The target was an SGNH hydrolase-type esterase domain-containing protein from Actinomycetes.

Target sequence: MEGHRALIKRARARGVKVAGATLLPYRGSQYFRARGERVRDALNDWIRTSGAYGAVVDFDKIMADPADSDQINPAYDSGDKLHPGDAGYRVMAKAVNPRILG

Starting nanobody, numbered sequentially along the chain: QVQLVESGGGSVQAGGSLRLSCAASGYTISTARMAWFRQAPGKGDERVAVINTPYGTINYADSVKGRFTISQDNAKNTVYLQMNSLKPEDTALYYCASKYLTGNGRYSSNWGQGTQVTVSS

Co-folded model of the target and the binder:
């Protein structure tokens, strides 16, 4: 009942900010659609510009293939160009760590 | 104010050519990822071509390789799609899209309204 909300409240009391996170790139997956990419761009723009918390974890950028920013980096990919693999999840976990955000 | 304006669409017979243009304002395309997407009823939506940043890597959908060429003219702040050997299955609404860095170092995106290409058999 009090789990995640209590942890967020206690983190804020210690000066820890709650960040919004952008959506990962997914071109090359079985779910990719140009319409979906337009929606993802709009949502990521809102997440980046909303100003709600002042901090954004930009998975769209962090997880992107340097050679093709619409796709997940092969090093972080589980193999389906959609789900992160172990290395990808470790990078994502580090990106939300308060030390990295703060 | 950022904007993308496509032009150059129209009707053409199979085997013909068209050149699409996409003029950008409000940011410099030389530092942006620029791409062409297409949408048609009853067909899969796809990214047709992209020029990626910062490396300038160009990628094409398999369906258009060898027939379409993406390019950009930084002086005119315009990206192009040269479409040769057109087929009826290339009939679609073509739109350009960008991802660019704002002054804060964050990405932002921009999509045009699209230009119709119709290829008759």
């Amino acid at each position: 009942m009090e789990g995640h909300r209590a942890l967020i409240k206690r983190a804020r009391a210690r000066g820890v900010k709650v960040a919004g996170a952008t959506l990962l790139p997914y071109r090359g997956s079985q779910y990719f659609r140009a319409r979906g990419e337009r929606v993802r761009d709009a949502l990521n723009d809102w997440i980046r510009t909303s100003g709600a918390y002042g901090a954004v974890v930009d998975f769209d950028k962090i997880m992107a293939d340097p050679a093709d920013s619409d796709q997940i980096n092969p090093a972080y990919d589980s193999g389906d160009k959609l789900h992160p693999g172990d290395a990808g999840y470790r990078v994502m976990a580090k990106a939300v760590n308060p030390r990295i955000l703060g | 104010q950022v904007q993308l304006v496509e032009s150059g669409g129209g009707s053409v017979q199979a085997g013909g050519s068209l050149r699409l243009s996409c003029a950008a304002s409000g940011y410099t395309i030389s530092t942006a990822r620029m791409a062409w997407f297409r949408q048609a009823p009853g067909k899969g939506d796809e990214r047709v071509a992209v020029i990626n940043t910062p490396y300038g890597t160009i990628n094409y959908a398999d369906s258009v390789k060898g027939r379409f060429t993406i390019s950009q003219d930084n002086a005119k702040n315009t990206v192009y799609l040269q479409m040769n050997s057109l087929k009826p299955e290339d009939t679609a609404l073509y739109y350009c899209a960008s991802k660019y860095l704002t002054g804060n170092g964050r990405y932002s995106s921009n999509w045009g309204q699209g230009t119709q290409v119709t290829v008759s058999s």

All structures and binding effects here were computed rather than measured, and they could be mistaken.

## Design 1: R106K and Y107H

From what the model said, R106K with Y107H likely diminished binding greatly relative to the starting nanobody, the first baseline. In the binder's CDR3, R106 had hydrogen-bonded to the backbone of target R48, and Y107 had rested against target K61. The variant could not be placed on the target with confidence, so it had no new contacts to read. Lysine keeps arginine's charge with fewer hydrogen-bond donors, and histidine is smaller and more polar than tyrosine, but either mutation could have been responsible.

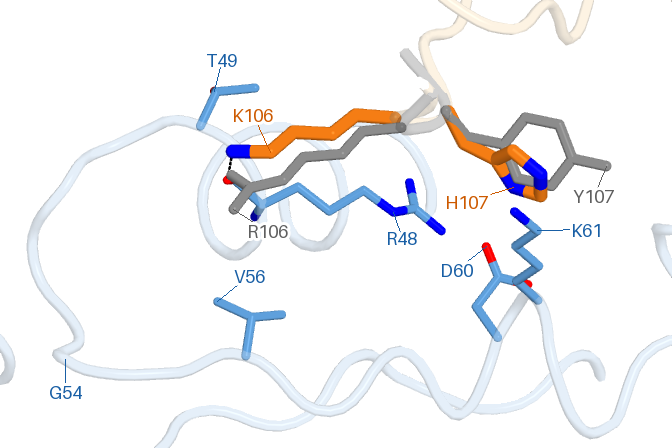
R106K and Y107H near target R48, V56, D60 and K61, with old side chains in gray, new ones in orange and target residues in blue. The close-ups each come from a single predicted structure, whose polar contacts are dashed; the discussion ignores those that don't recur across predictions.

## Design 2: S109K

Introducing S109K was predicted to lower binding sharply. Binder S109, in CDR3, had sat against D41 on a target helix and hydrogen-bonded to target D45 through both its backbone and its hydroxyl. Lysine might seem a natural partner for those aspartates, yet no reliable complex emerged. The site probably needed a short side chain more than a complementary charge.

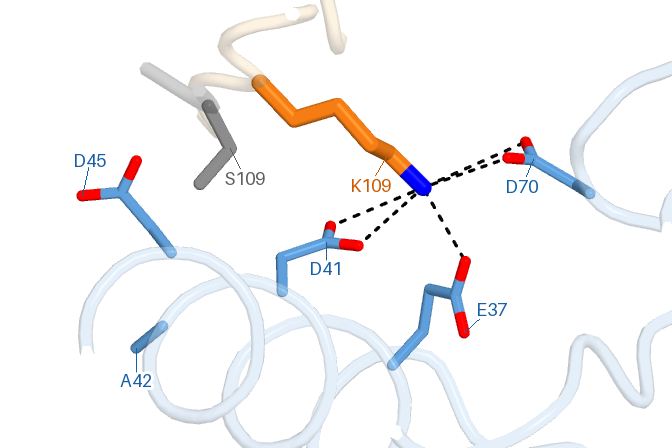
S109K beside target E37, D41 and D45.

## Design 3: N52S

The N52S variant, set against the baseline, was a much weaker binder in the prediction. N52, in the binder's CDR2, had lain along target A67 and D68 and hydrogen-bonded to the backbone of A67 and S69. With serine, the binding arrangement became uncertain. An amide can bridge backbone groups on a loop, which a shorter hydroxyl side chain may have been unable to do.

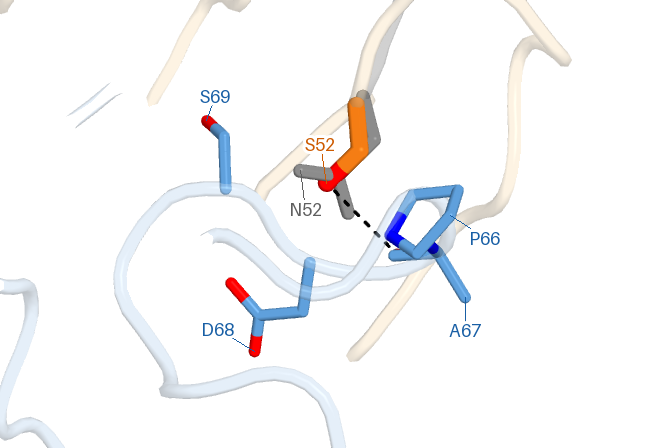
N52S at the target loop from P66 to S69.

## Design 4: R33I

What R33I did to modelled binding was weaken it severely. Binder R33, in CDR1, had formed a salt bridge with target D70. Isoleucine has neither the charge nor the length for that, and the model found no convincing fit. The ion pair was plausibly an anchor on this acidic loop.

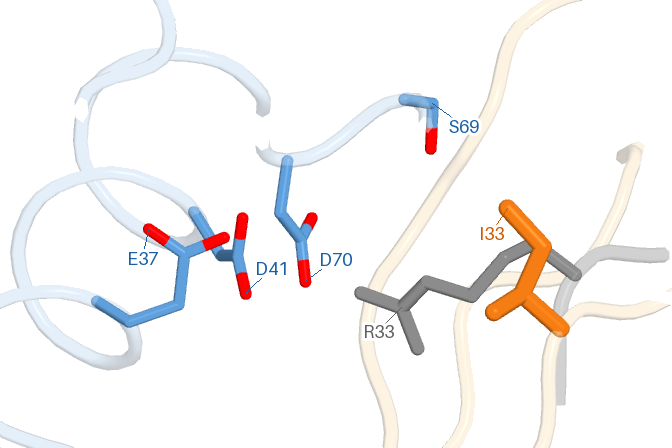
R33I with target E37, D41, S69 and D70.

## Design 5: G105L and S108N

The short version for G105L with S108N: likely much worse binding. Both positions lay in the binder's CDR3, where G105 had only grazed target K61 and S108 had only grazed target D45. The variant had no dependable placement. Such faint contacts did not explain the loss; either larger residue might have disturbed the loop's shape.

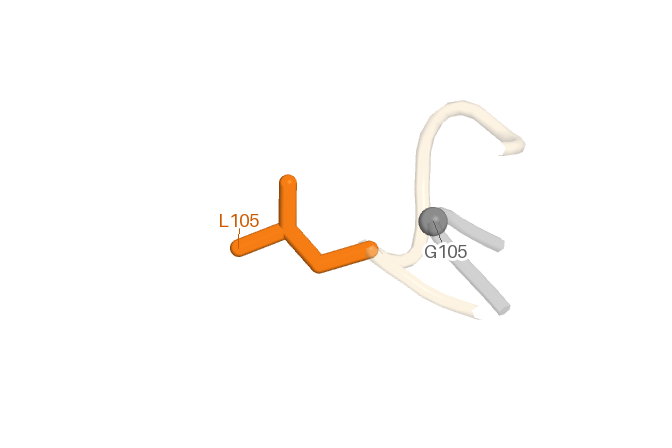
G105L, with no target residue close enough to be drawn.

## Design 6: S109R

With S109R, the binder was expected to grip the target far worse. The serine's close fit against target D41 and D45 gave way to an unresolved complex. Arginine usually pairs well with carboxylates, but like lysine it was probably too long for a position held so near the helix.

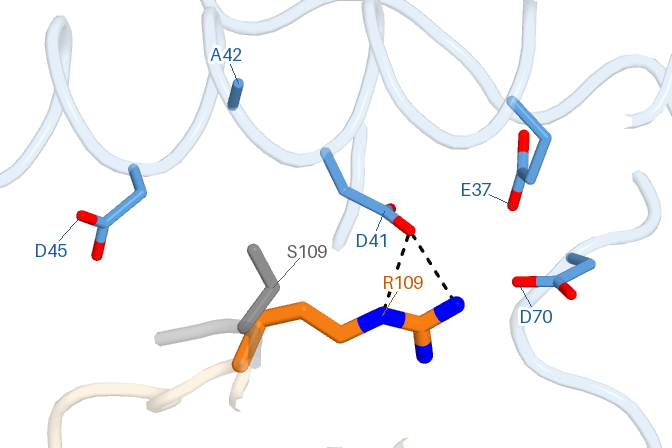
S109R near target E37, D41 and D45.

## Design 7: S108W

According to the model, S108W likely diminished binding by a wide margin. Binder S108 had made only glancing contact with target D45, and the tryptophan variant could not be positioned reliably. The old contact offered little explanation, though the large ring may have crowded CDR3 or the target helix. A residue that makes little contact does not necessarily have room to grow.

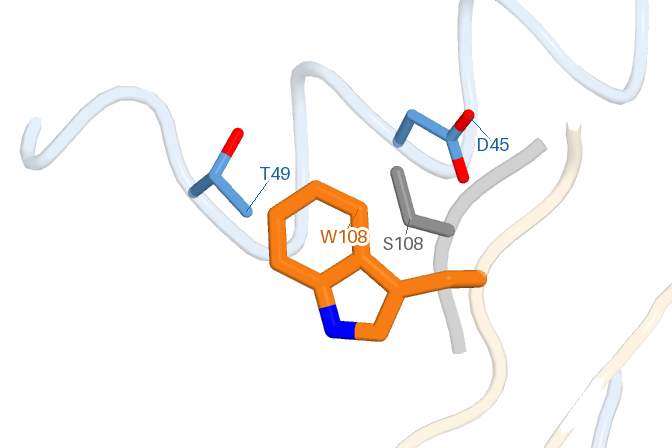
S108W with target D45 and T49.

## Design 8: R33K and Y55R

Introducing R33K and Y55R was predicted to lower binding steeply. Binder R33 had paired with target D70, while Y55, in CDR2, had leaned on target P66. No trustworthy arrangement was found for the variant. Lysine has less reach than arginine, and Y55R removed an aromatic ring of the kind that sits well on proline. Either could have mattered, but keeping a positive charge at position 33 was not enough to preserve this design's fit.

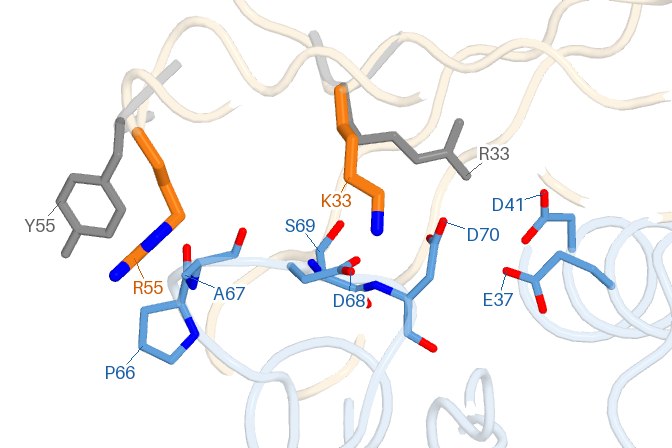
R33K and Y55R laid onto the baseline pose, near target P66 to D70.

## Design 9: S109Y

Compared with the baseline, the S109Y variant was computed to be a far weaker binder. Tyrosine kept a hydroxyl but carried it at the end of a bulky ring, far from where serine had met target D45. The model settled on no clear complex. Since this replacement was uncharged, size looked like the problem it shared with lysine and arginine.

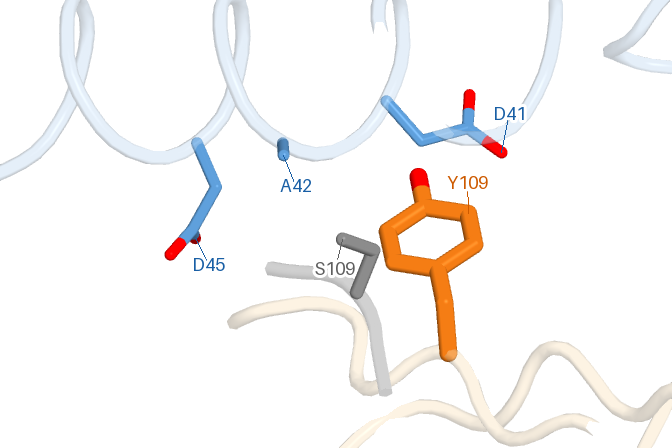
S109Y beside target D41, A42 and D45.

## Design 10: N52T and Y55K

What N52T and Y55K did to predicted binding was weaken it greatly. These CDR2 mutations removed both the amide that bonded to the backbone of target A67 and S69 and the ring that covered target P66. The variant's position on the target was left in doubt. Threonine may have fallen short as serine did, although its effect could not be separated from that of Y55K.

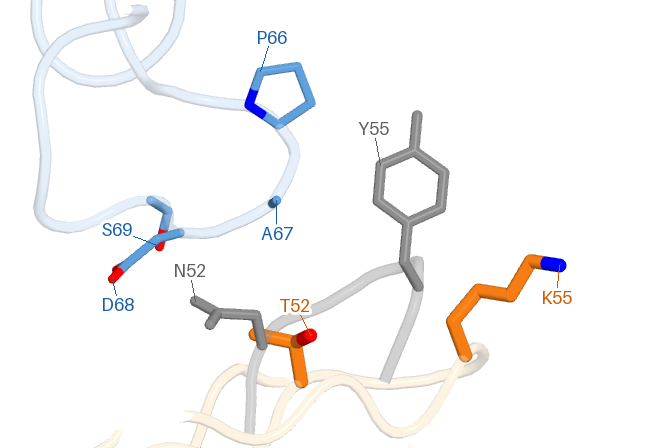
N52T and Y55K laid onto the baseline pose, along target P66 to S69.

## Design 11: S109P

In short, S109P likely meant much worse binding. Proline is compact, but it has no hydroxyl or backbone NH to donate to target D45, and it restricts the chain's conformation. Again no credible complex formed. Together, the replacements at binder position 109 suggested a need for both small size and serine's hydrogen bonding.

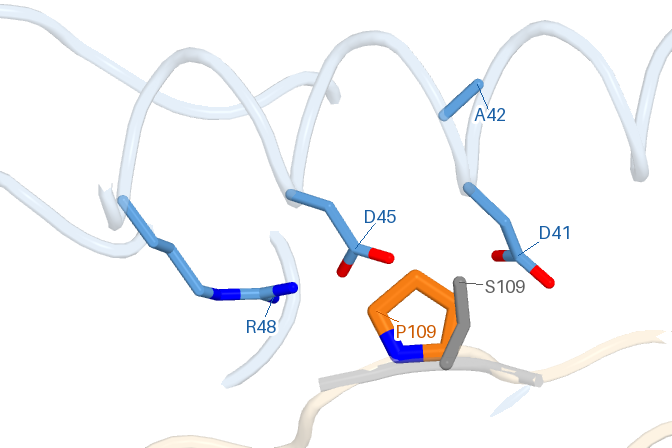
S109P laid onto the baseline pose, near target D41, D45 and R48.

## Design 12: T31N and Y107F

With T31N and Y107F, the binder was predicted to grip the target better. Binder position 31, in CDR1, had no consistent target contact before or after. Y107 had touched only target K61, whereas F107 nestled against target D60, K61, A64 and S69, and its backbone hydrogen-bonded to target R48 and D58. Losing the hydroxyl may have let the ring settle more closely and draw CDR3 in.

Elsewhere, binder R106 reached target V56, binder Y95 hydrogen-bonded to target R38, and binder D45 gained a backbone hydrogen bond with target A34. Binder N52 stopped resting on target A67, and G112 lost its backbone bond to target R38. The contacts made Y107F the likelier contributor, but neither mutation was tested alone. Both were carried into the new baseline.

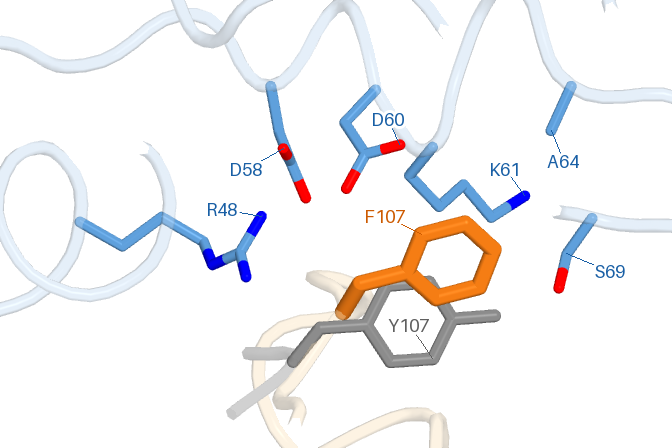
Y107F among target R48, D58, D60, K61, A64 and S69.

## Design 13: R106L

From the model's account, R106L likely enhanced binding over design 12. In that baseline, binder R106 had lain against target V56 and D58. Leucine kept those contacts and added target R48. A branched hydrocarbon plausibly suited valine and the aliphatic stem of R48, while removing a positive charge from beside that arginine.

Binder N52 also settled back against target A67 and D68. Binder D45 shifted its packing from target R33 to R35 and lost its hydrogen bonding to target A34. R106L was kept, and this design became the baseline.

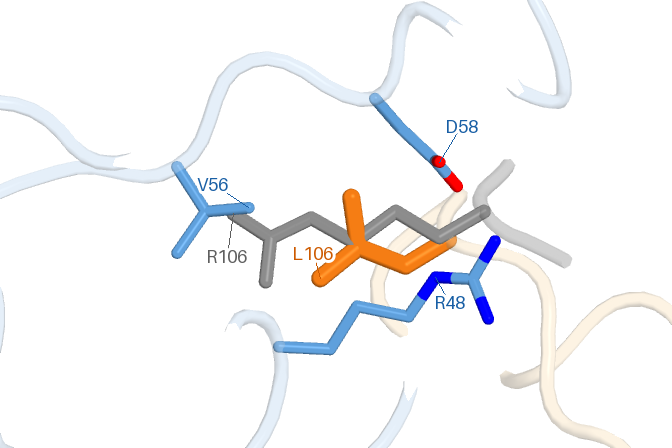
R106L against target R48, V56 and D58.

## Design 14: R33F and L106T

Introducing R33F and L106T was expected to lower binding substantially. The complex could still be modelled, with binder F33 spread along target P66 to S69, but the salt bridge to D70 was gone. Binder T106 only brushed target R48, D58 and K61, where leucine had fitted against R48, V56 and D58.

Binder N52 lost its hold on target A67 and D68 and bonded to the P66 backbone instead. Binder K99 gained a salt bridge with target D41, and F107 added contact with target S69. These gains apparently did not repay the lost ion pair and looser packing, though the cost could not be assigned to either mutation.

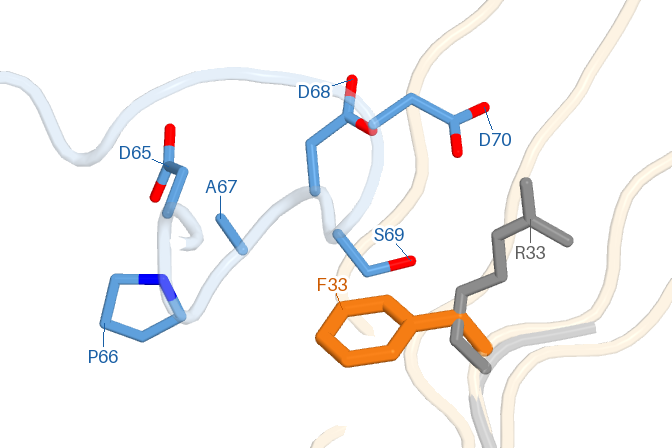
R33F along the target loop from D65 to D70.

## Design 15: G105V

The G105V variant, set against design 13, was a much weaker binder by prediction. In this baseline, the backbone of binder G105 hydrogen-bonded to target K61. With valine, the model could not locate the binder reliably. Glycine permits backbone angles that a β-branched residue resists, so the mutation may have distorted the turn leading into L106 and F107.

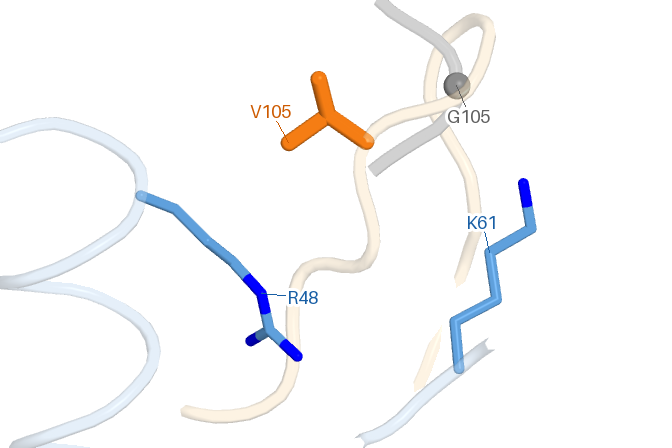
G105V laid onto the baseline pose, near target R48 and K61.

## Design 16: G105E

What G105E did to computed binding was weaken it heavily. Glutamate could in principle have paired with target K61, but the glycine's backbone contact was replaced by no dependable interface. As with valine, and possibly leucine earlier, adding a side chain probably interfered with the loop's shape.

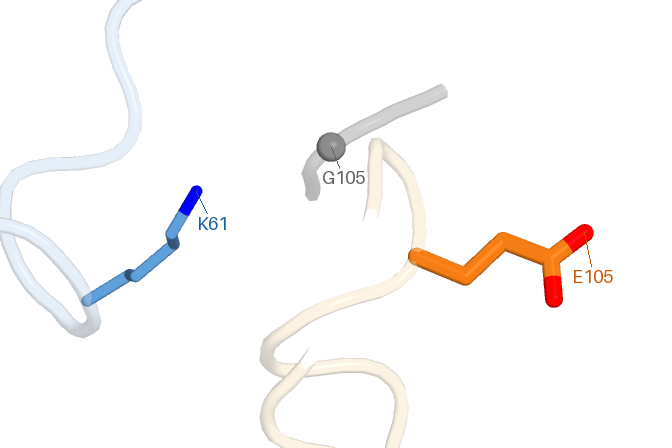
G105E laid onto the baseline pose, beside target K61.

## What the target wanted

The best design was design 13, carrying T31N, R106L and Y107F. It was predicted to bind far better than the starting nanobody, with moderate confidence in its interface.

Final sequence: QVQLVESGGGSVQAGGSLRLSCAASGYTISNARMAWFRQAPGKGDERVAVINTPYGTINYADSVKGRFTISQDNAKNTVYLQMNSLKPEDTALYYCASKYLTGNGLFSSNWGQGTQVTVSS

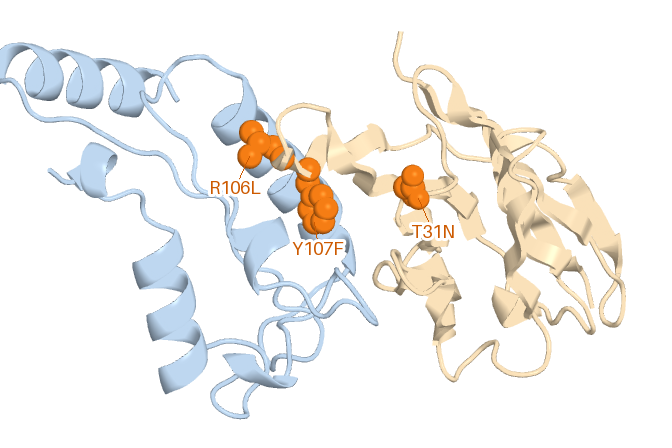
The final complex, with the target in pale blue, the binder in pale orange and side chains that differ from the start as orange spheres.

The predictions favored hydrophobic side chains at binder positions 106 and 107: leucine against target R48, V56 and D58, and phenylalanine against target D60 and K61. Around them they favored small residues, with G105 bonding to target K61, serine retained at 108, and S109 fitted to target D41 and D45.

At the target's P66 to D70 loop, they favored keeping binder R33 for its salt bridge and N52 for its backbone-binding amide. Y55 on target P66 also seemed worth keeping, though it was never changed alone. Other modelled contacts went untested: binder R47 paired with target D68 and D70, K99 with target D60 and D70, and D45 with target R35, while binder F37 and W111 lay against the helix running from target A34 to D41.

The predictions argued against bulk at binder positions 105, 108 and 109, proline at 109, shortening N52, and giving up the arginine at 33. A nearby opposite charge on the target was not reason enough to add a long charged side chain where the binder appeared to need a small one.